# An antibody Fv against the UPF0125 protein KDM89_17975

The binder covered a surface made mostly of loops on KDM89_17975, a UPF0125 protein from Betaproteobacteria. It comprised the N-terminus, a strand leading into a loop of small residues, and a later loop carrying an aspartate.

Target sequence: MAELIQVEVCYALPEQVFRIPLTLASGSDLAAALQQSGIAEKANIKDIGAMPVGIFGKKKTPDTVLKDGDRIEIYRPLTADPMEARRRRAVKQNRKRGTM

Starting Fv: VH: QVQLVQSGAEVKKPGASVKVSCKASGYTSTSGRFNWMRQAPGQGLEWMGWIVTSDGETTYADKFQGRVTFTLDTSISTAYMELSRLRSDDTAVYYCARKSEEFLSNRILAIWGQGTLVTVSS VL: DVVMTQSPLSLPVTLGQPASISCRSSQSLLLNNTNTYLHWYLQKPGQSPQLLIYEVSKRFSGVPDRFSGSGSGTDFTLKISRVEAEDVGVYYCMQVLHLPYTFGQGTKLEIK

Residues are numbered sequentially along each chain. Those marked heavy or light belong to the binder, and all others to the target. At the start, the light chain covered the target's N-terminus and Thr23 to Ser26, while the heavy chain mainly met Ser26 to Asp29 and the loop around Asp63.

Every structure and binding outcome here was computed, not measured. Each mutant was made from and compared with the template, the best design up to that point.

## The light-chain loops and their heavy-chain partners

Light Leu31→Gly + light Asn32→Tyr was tried first, and predicted binding dropped sharply. Light Leu31 had rested against target Leu4, Leu24 and Ala25, and light Asn32 had hydrogen-bonded to the Thr23 backbone. The mutant could not be placed reliably. Either the missing hydrophobic side chain or the bulky new ring could have been responsible.

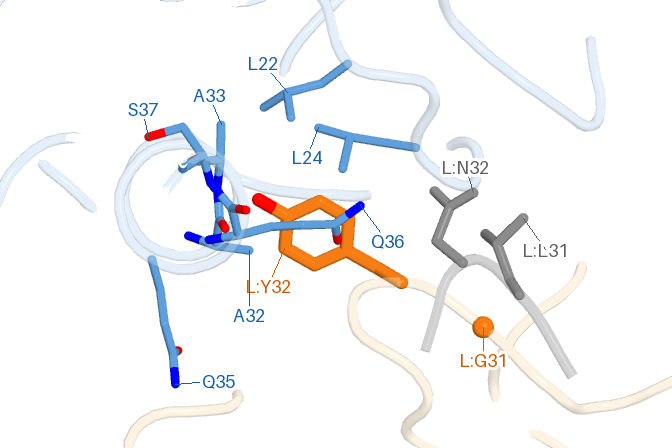
Light Leu31→Gly + light Asn32→Tyr overlaid on the template's pose, with old side chains gray, new ones orange, and target residues including Leu22, Leu24 and Gln36 blue. Throughout, dashed lines are the polar contacts of just the one model drawn; the text counts only contacts that most of the models share.

The computed estimate was that heavy Arg107→His + light Leu97→Phe left binding about unchanged, so the template stayed. The histidine gave up the arginine's hydrogen bonds to target Ser26 and Ser28, while the phenylalanine still covered Ala25. As the pose shifted, light Asn32 lost its bond to Thr23, but heavy Ser31 bonded to the Asp63 backbone and heavy Ser105 to Gln35. Gains and losses may have cancelled.

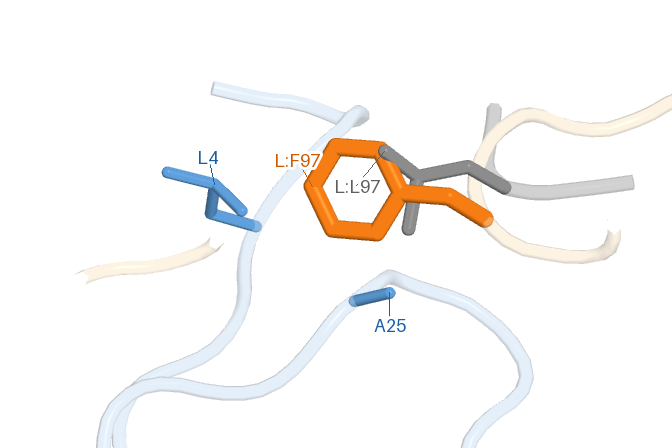
Light Leu97→Phe beside target Leu4 and Ala25.

Predicted affinity after heavy Trp50→His + light His98→Arg was greatly reduced, and no dependable pose emerged. The tryptophan had lain across target Gly27 and Val65, and light His98 had hydrogen-bonded to Glu3. Arginine could in principle pair with that glutamate, which casts suspicion on losing the broad indole ring, but neither mutation was tested alone.

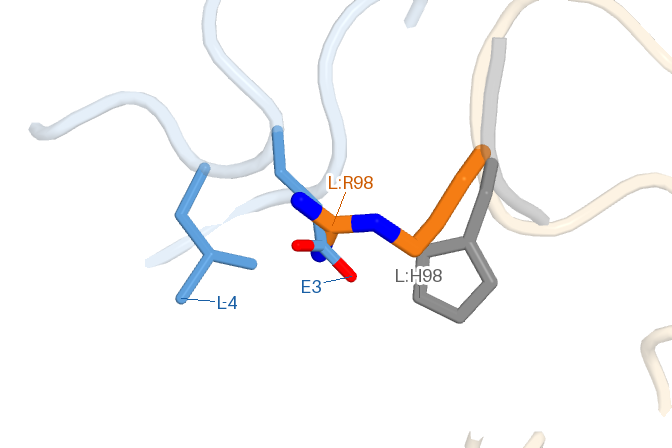
Light His98→Arg overlaid on the template's pose, with target Glu3 and Leu4.

## The heavy chain at target Asp29 and Asp63

In the prediction, heavy Gly32→Lys + heavy Val52→Tyr seemed to hurt binding badly. Both original residues had met target Asp63, the glycine through a backbone hydrogen bond and the valine through packing. The mutant's placement was uncertain. Although lysine complements aspartate in charge, there may have been too little room for such large side chains.

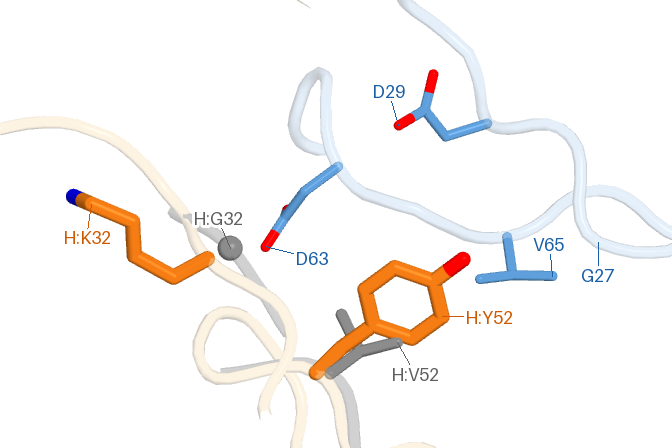
Heavy Gly32→Lys + heavy Val52→Tyr overlaid on the template's pose, with target Gly27, Asp29, Asp63 and Val65.

With heavy Ser31→Lys + heavy Asn106→Arg, modelled affinity fell far below the template's. The serine had sat against target Asp63, and the asparagine had hydrogen-bonded to Asp29. No convincing complex formed, suggesting that positive charge near these aspartates could not make up for a poor fit by one or both long side chains.

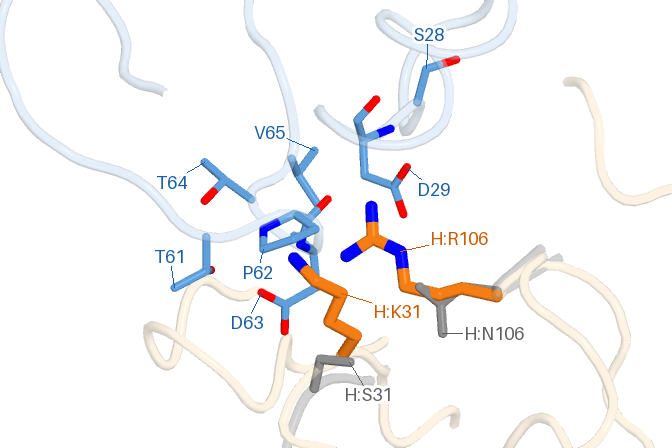
Heavy Ser31→Lys + heavy Asn106→Arg overlaid on the template's pose, with target Ser28, Asp29 and Thr61 to Val65.

## CDR-L3 and the target's N-terminus

Predicted binding after light His98→Phe + light Leu99→Phe improved, and this mutant became the template. Light Phe98 lost the histidine's hydrogen bond to target Glu3 but still leaned on that residue. Light Phe99 kept the contacts with Met1 and Ser26 and reached Gly27 too. The pose moved, bringing heavy Leu104 against Gln35. Flat rings plausibly suit a surface where small residues leave the backbone accessible, though the gain belonged to the pair.

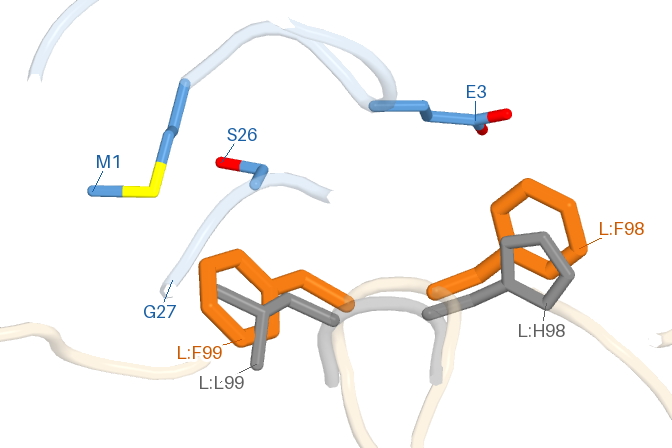
Light His98→Phe + light Leu99→Phe with target Met1, Glu3, Ser26 and Gly27.

## CDR-H2, CDR-H1 and CDR-L1

Heavy Val52→Ala + heavy Ser54→Tyr was tried, and modelled binding dropped. The alanine no longer reached target Asp63 and only grazed Val65. The tyrosine lay against Thr61 without the serine's hydrogen bonds to Thr61 and Asp63. The binder also shifted, losing the heavy Gly32 bond to Asp63, the heavy Arg33 salt bridge to Asp29 and the heavy Trp50 contact with Gly27. A short hydroxyl side chain probably fitted this polar loop better.

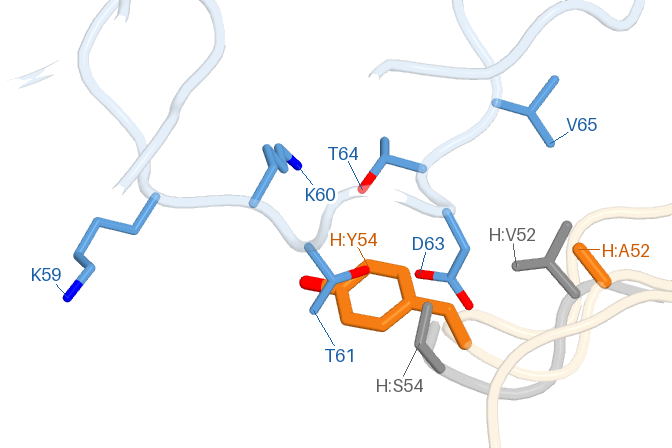
Heavy Val52→Ala + heavy Ser54→Tyr with target residues including Thr61, Asp63 and Val65.

Heavy Arg33→Gly + light Leu31→Ile was predicted to weaken binding severely, leaving no trustworthy pose. Glycine removed the side chain that had bonded to the target's Gly27 backbone and paired with Asp29. Isoleucine looked the milder change, but its branch near the backbone could also have upset the fit against Leu4, Leu24 and Ala25.

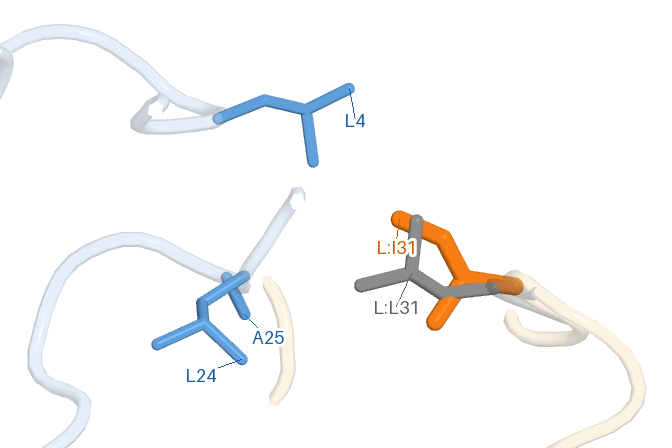
Light Leu31→Ile overlaid on the template's pose, with target Leu4, Leu24 and Ala25.

## CDR-H3 over target Ala25 to Ser28

Computed affinity after heavy Ser105→Asn + heavy Arg107→Phe improved, and both mutations were carried forward. Heavy position 105 made no lasting contact before or after. The arginine had hydrogen-bonded to target Ser28 and the backbone of Ala25 and Ser26, whereas the phenylalanine rested on Ala25 and Gly27.

New packing appeared between light Leu31 and Thr23, light Tyr37 and Ala25, and light Leu97 and Leu4. This closer light-chain fit may have outweighed the loss of the heavy Arg33 salt bridge and of the bonds from heavy Gly32 to Asp63 and heavy Ser54 to Thr61.

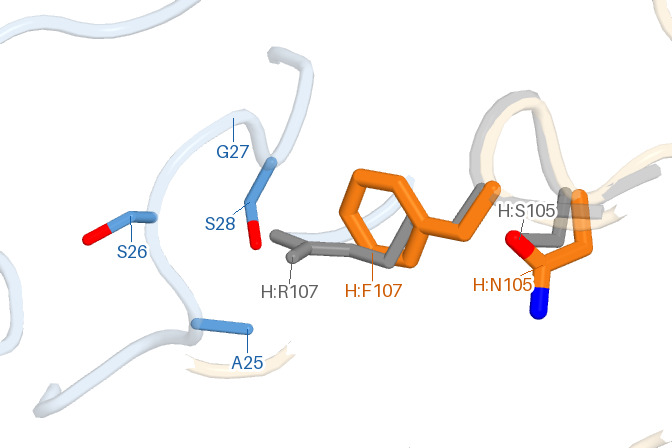
Heavy Ser105→Asn + heavy Arg107→Phe with target Ala25 to Ser28, the old binder overlaid on the new pose.

## The margins of the interface

Heavy Asp55→Asn + heavy Glu57→Ala seemed to hurt predicted binding. The aspartate had only brushed target Thr64, and the glutamate Lys67. The asparagine skimmed Thr61 and Thr64, and the alanine made no stable contact. Heavy Arg33 regained its salt bridge, but heavy Phe107 left Ala25. That lost packing, or weaker attraction to the target's lysines, might explain the decline.

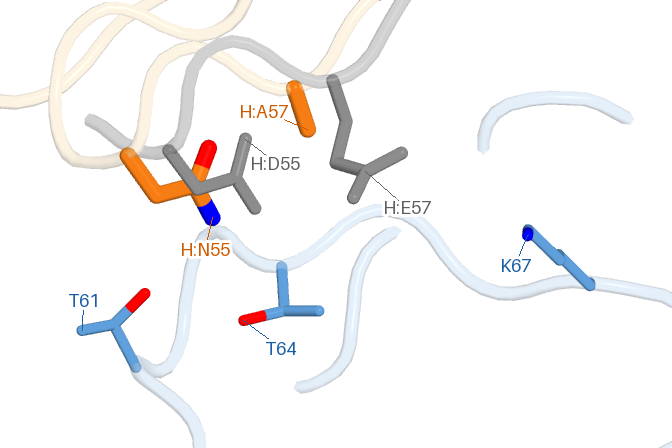
Heavy Asp55→Asn + heavy Glu57→Ala with target Thr61, Thr64 and Lys67.

With heavy Phe34→Gln + light Val96→Tyr, expected affinity decreased relative to the template. Heavy position 34 had no persistent target contact in either form, and light position 96 remained in faint contact with Ala25 and Ser26. Heavy Phe107 again came off Ala25. The contacts explained little else, though replacing a probably buried phenylalanine may have disturbed the binder's own packing.

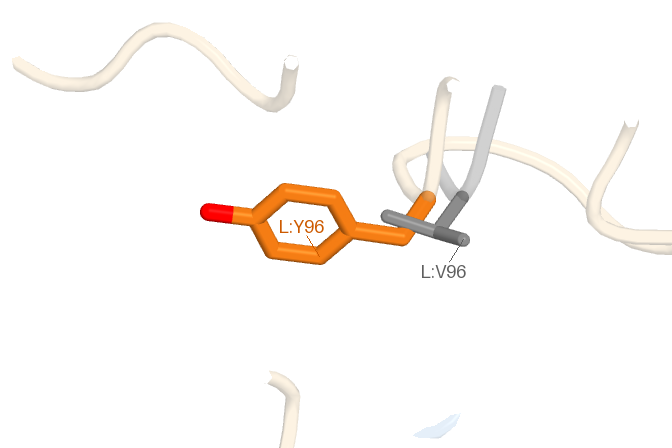
Light Val96→Tyr, with no target residue near enough to be drawn.

## CDR-H1 and the light-chain loops

Predicted binding after heavy Gly32→Ser + light Tyr101→Ala was much reduced, and the complex could not be modelled with confidence. The glycine had by now been only glancing off target Asp63, while the tyrosine had hydrogen-bonded to the Ser26 backbone. Alanine could replace neither that bond nor the ring's bulk, although crowding by the serine may also have mattered.

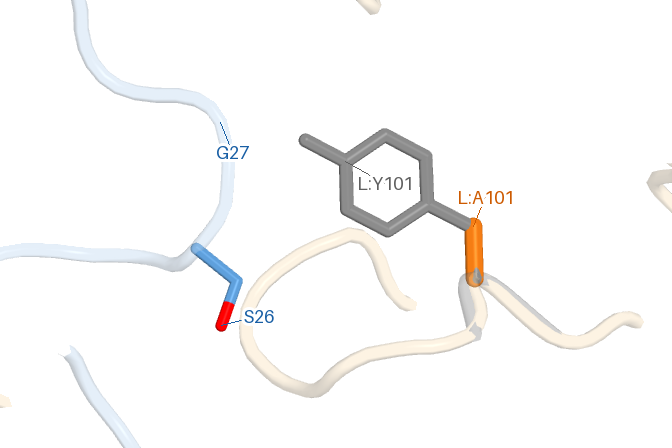
Light Tyr101→Ala overlaid on the template's pose, with target Ser26 and Gly27.

Heavy Ser31→Tyr + light Asn33→Glu was tried, and modelled binding held about steady, so the template was retained. The tyrosine spread from target Asp63 onto Thr61 and Pro62, while light position 33 stayed out of regular contact. Heavy Gly32, Val52 and Thr53 also picked up contacts with Asp63. Why the added contacts brought no benefit was unclear.

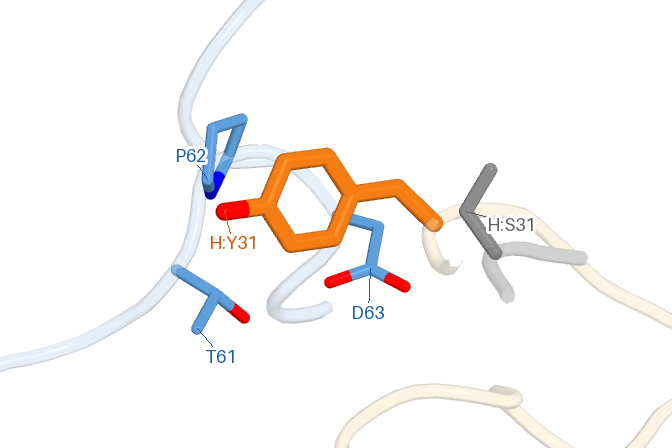
Heavy Ser31→Tyr with target Thr61, Pro62 and Asp63.

The prediction was that light Asn32→Glu + light Phe99→Gln weakened binding. The glutamate still hydrogen-bonded to target Thr23, but the glutamine merely grazed Ala2, Ser26 and Gly27. In the altered pose, heavy Trp50 left Val65, and heavy Phe107 and light Tyr37 left Ala25. Renewed heavy-chain contacts with Asp29 and Asp63 apparently did not compensate for the lost aromatic packing.

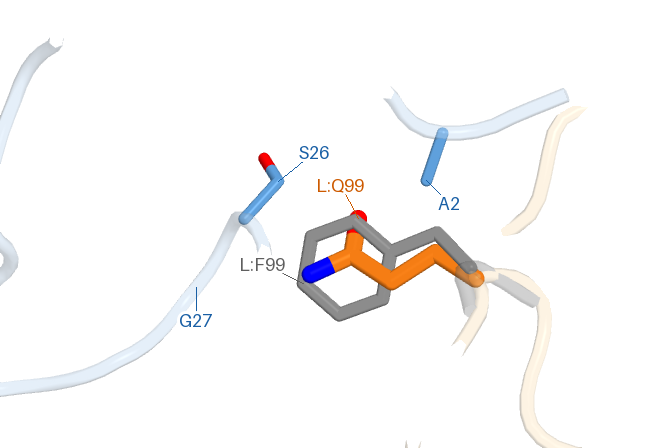
Light Phe99→Gln with target Ala2, Ser26 and Gly27, the old binder overlaid on the new pose.

## Both chains around target Ala25 to Asp29

Modelled affinity after heavy Phe107→Tyr + light Leu97→His was sharply reduced, with no reliable placement. The phenylalanine had covered target Ala25 and Gly27. The leucine had nestled against Leu4 and Ala25, its backbone bonded to that of Ser26. Both mutations added polar groups at largely nonpolar contacts, where burying either could have been costly.

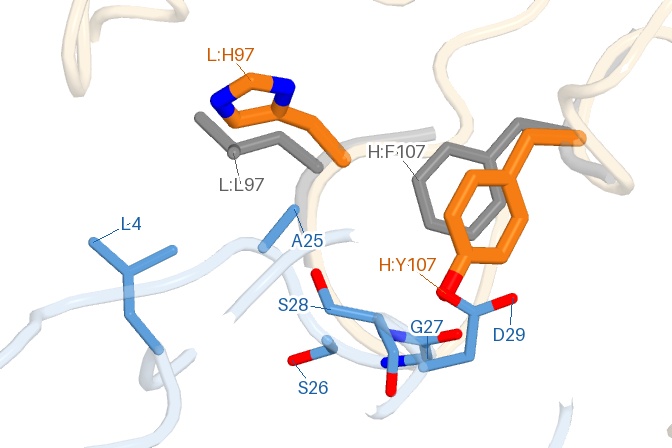
Heavy Phe107→Tyr + light Leu97→His overlaid on the template's pose, with target Leu4 and Ala25 to Asp29.

Heavy Asn106→His + heavy Phe107→Met seemed to help predicted binding, and the mutant became the template. The histidine hydrogen-bonded to target Asp29, which the asparagine had scarcely reached in the preceding template. The methionine gave up the ring's packing on Ala25 and Gly27 and found no consistent partner. The new bond is a plausible source of the gain, but the mutations were not separated.

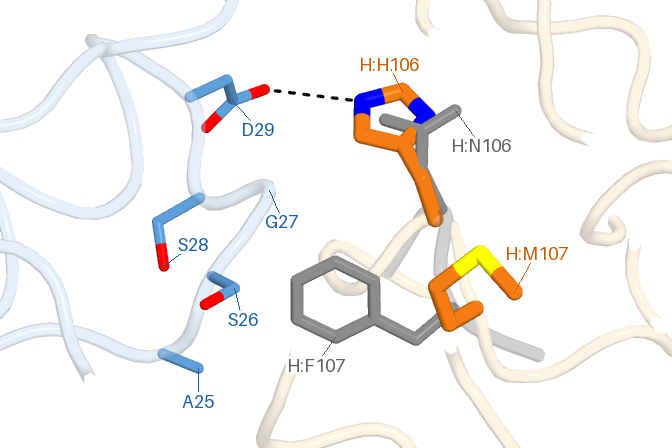
Heavy Asn106→His + heavy Phe107→Met with target Ala25 to Asp29.

With heavy Arg33→Asn + light Tyr101→Ile, computed affinity fell far below the template's, and no credible pose remained. The arginine had hydrogen-bonded to the target backbone at Gly27, and the tyrosine at Ser26. Asparagine was probably too short to stand in for arginine, and isoleucine has no hydroxyl to offer.

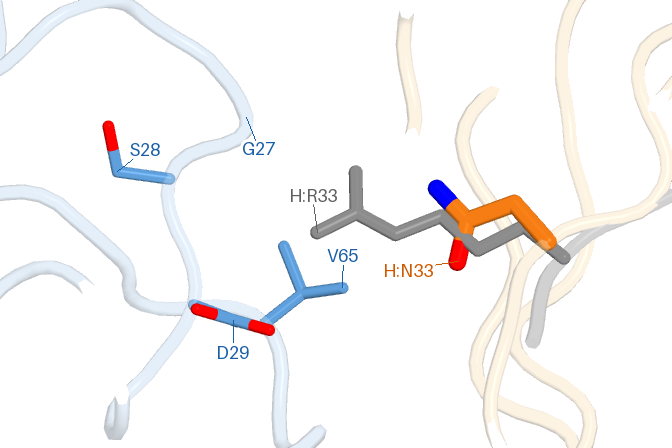
Heavy Arg33→Asn overlaid on the template's pose, with target Gly27, Ser28, Asp29 and Val65.

## The whole interface

The best design carried heavy Ser105→Asn + heavy Asn106→His + heavy Arg107→Met + light His98→Phe + light Leu99→Phe. Its predicted binding was far better than the starting Fv's, and its interface was modelled with moderate confidence.

Final Fv: VH: QVQLVQSGAEVKKPGASVKVSCKASGYTSTSGRFNWMRQAPGQGLEWMGWIVTSDGETTYADKFQGRVTFTLDTSISTAYMELSRLRSDDTAVYYCARKSEEFLNHMILAIWGQGTLVTVSS VL: DVVMTQSPLSLPVTLGQPASISCRSSQSLLLNNTNTYLHWYLQKPGQSPQLLIYEVSKRFSGVPDRFSGSGSGTDFTLKISRVEAEDVGVYYCMQVLFFPYTFGQGTKLEIK

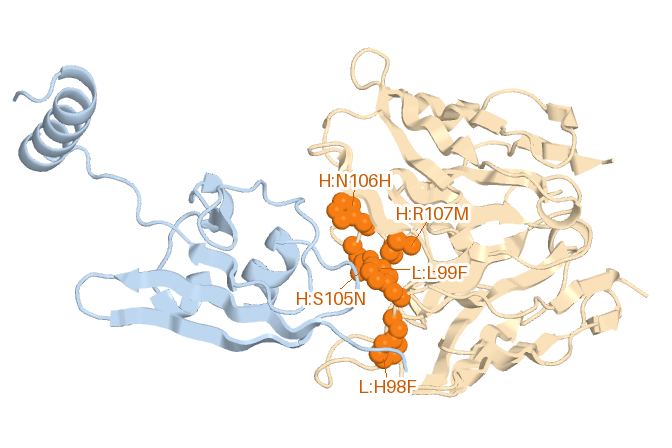
The final complex, with the target pale blue, the binder pale orange, and side chains that differ from the start as orange spheres.

Because mutations came in pairs, preferences at single positions remain inferences. The predictions favored hydrophobic cover over the target's N-terminus and Thr23 to Gly27, supplied by leucines at light 31 and 97, phenylalanines at light 98 and 99, light Tyr37 and heavy Trp50. They also favored long hydrogen-bonding side chains that reach the target backbone, namely heavy Arg33 at Gly27 and light Tyr101 at Ser26. At the aspartates they favored compact polar partners, heavy His106 for Asp29 and heavy Ser54 for Asp63, with no salt bridge required. Heavy position 107 did well with phenylalanine or methionine and needed no direct contact.

The predictions went against mutants that shortened heavy Arg33, heavy Trp50 or light Tyr101, replaced light Leu31 or heavy Gly32, or put polar side chains at light 97 or 99. They also disfavored tyrosine at heavy 52 or 54, neutralizing heavy Asp55 and Glu57 together, and adding long basic side chains opposite the target's aspartates.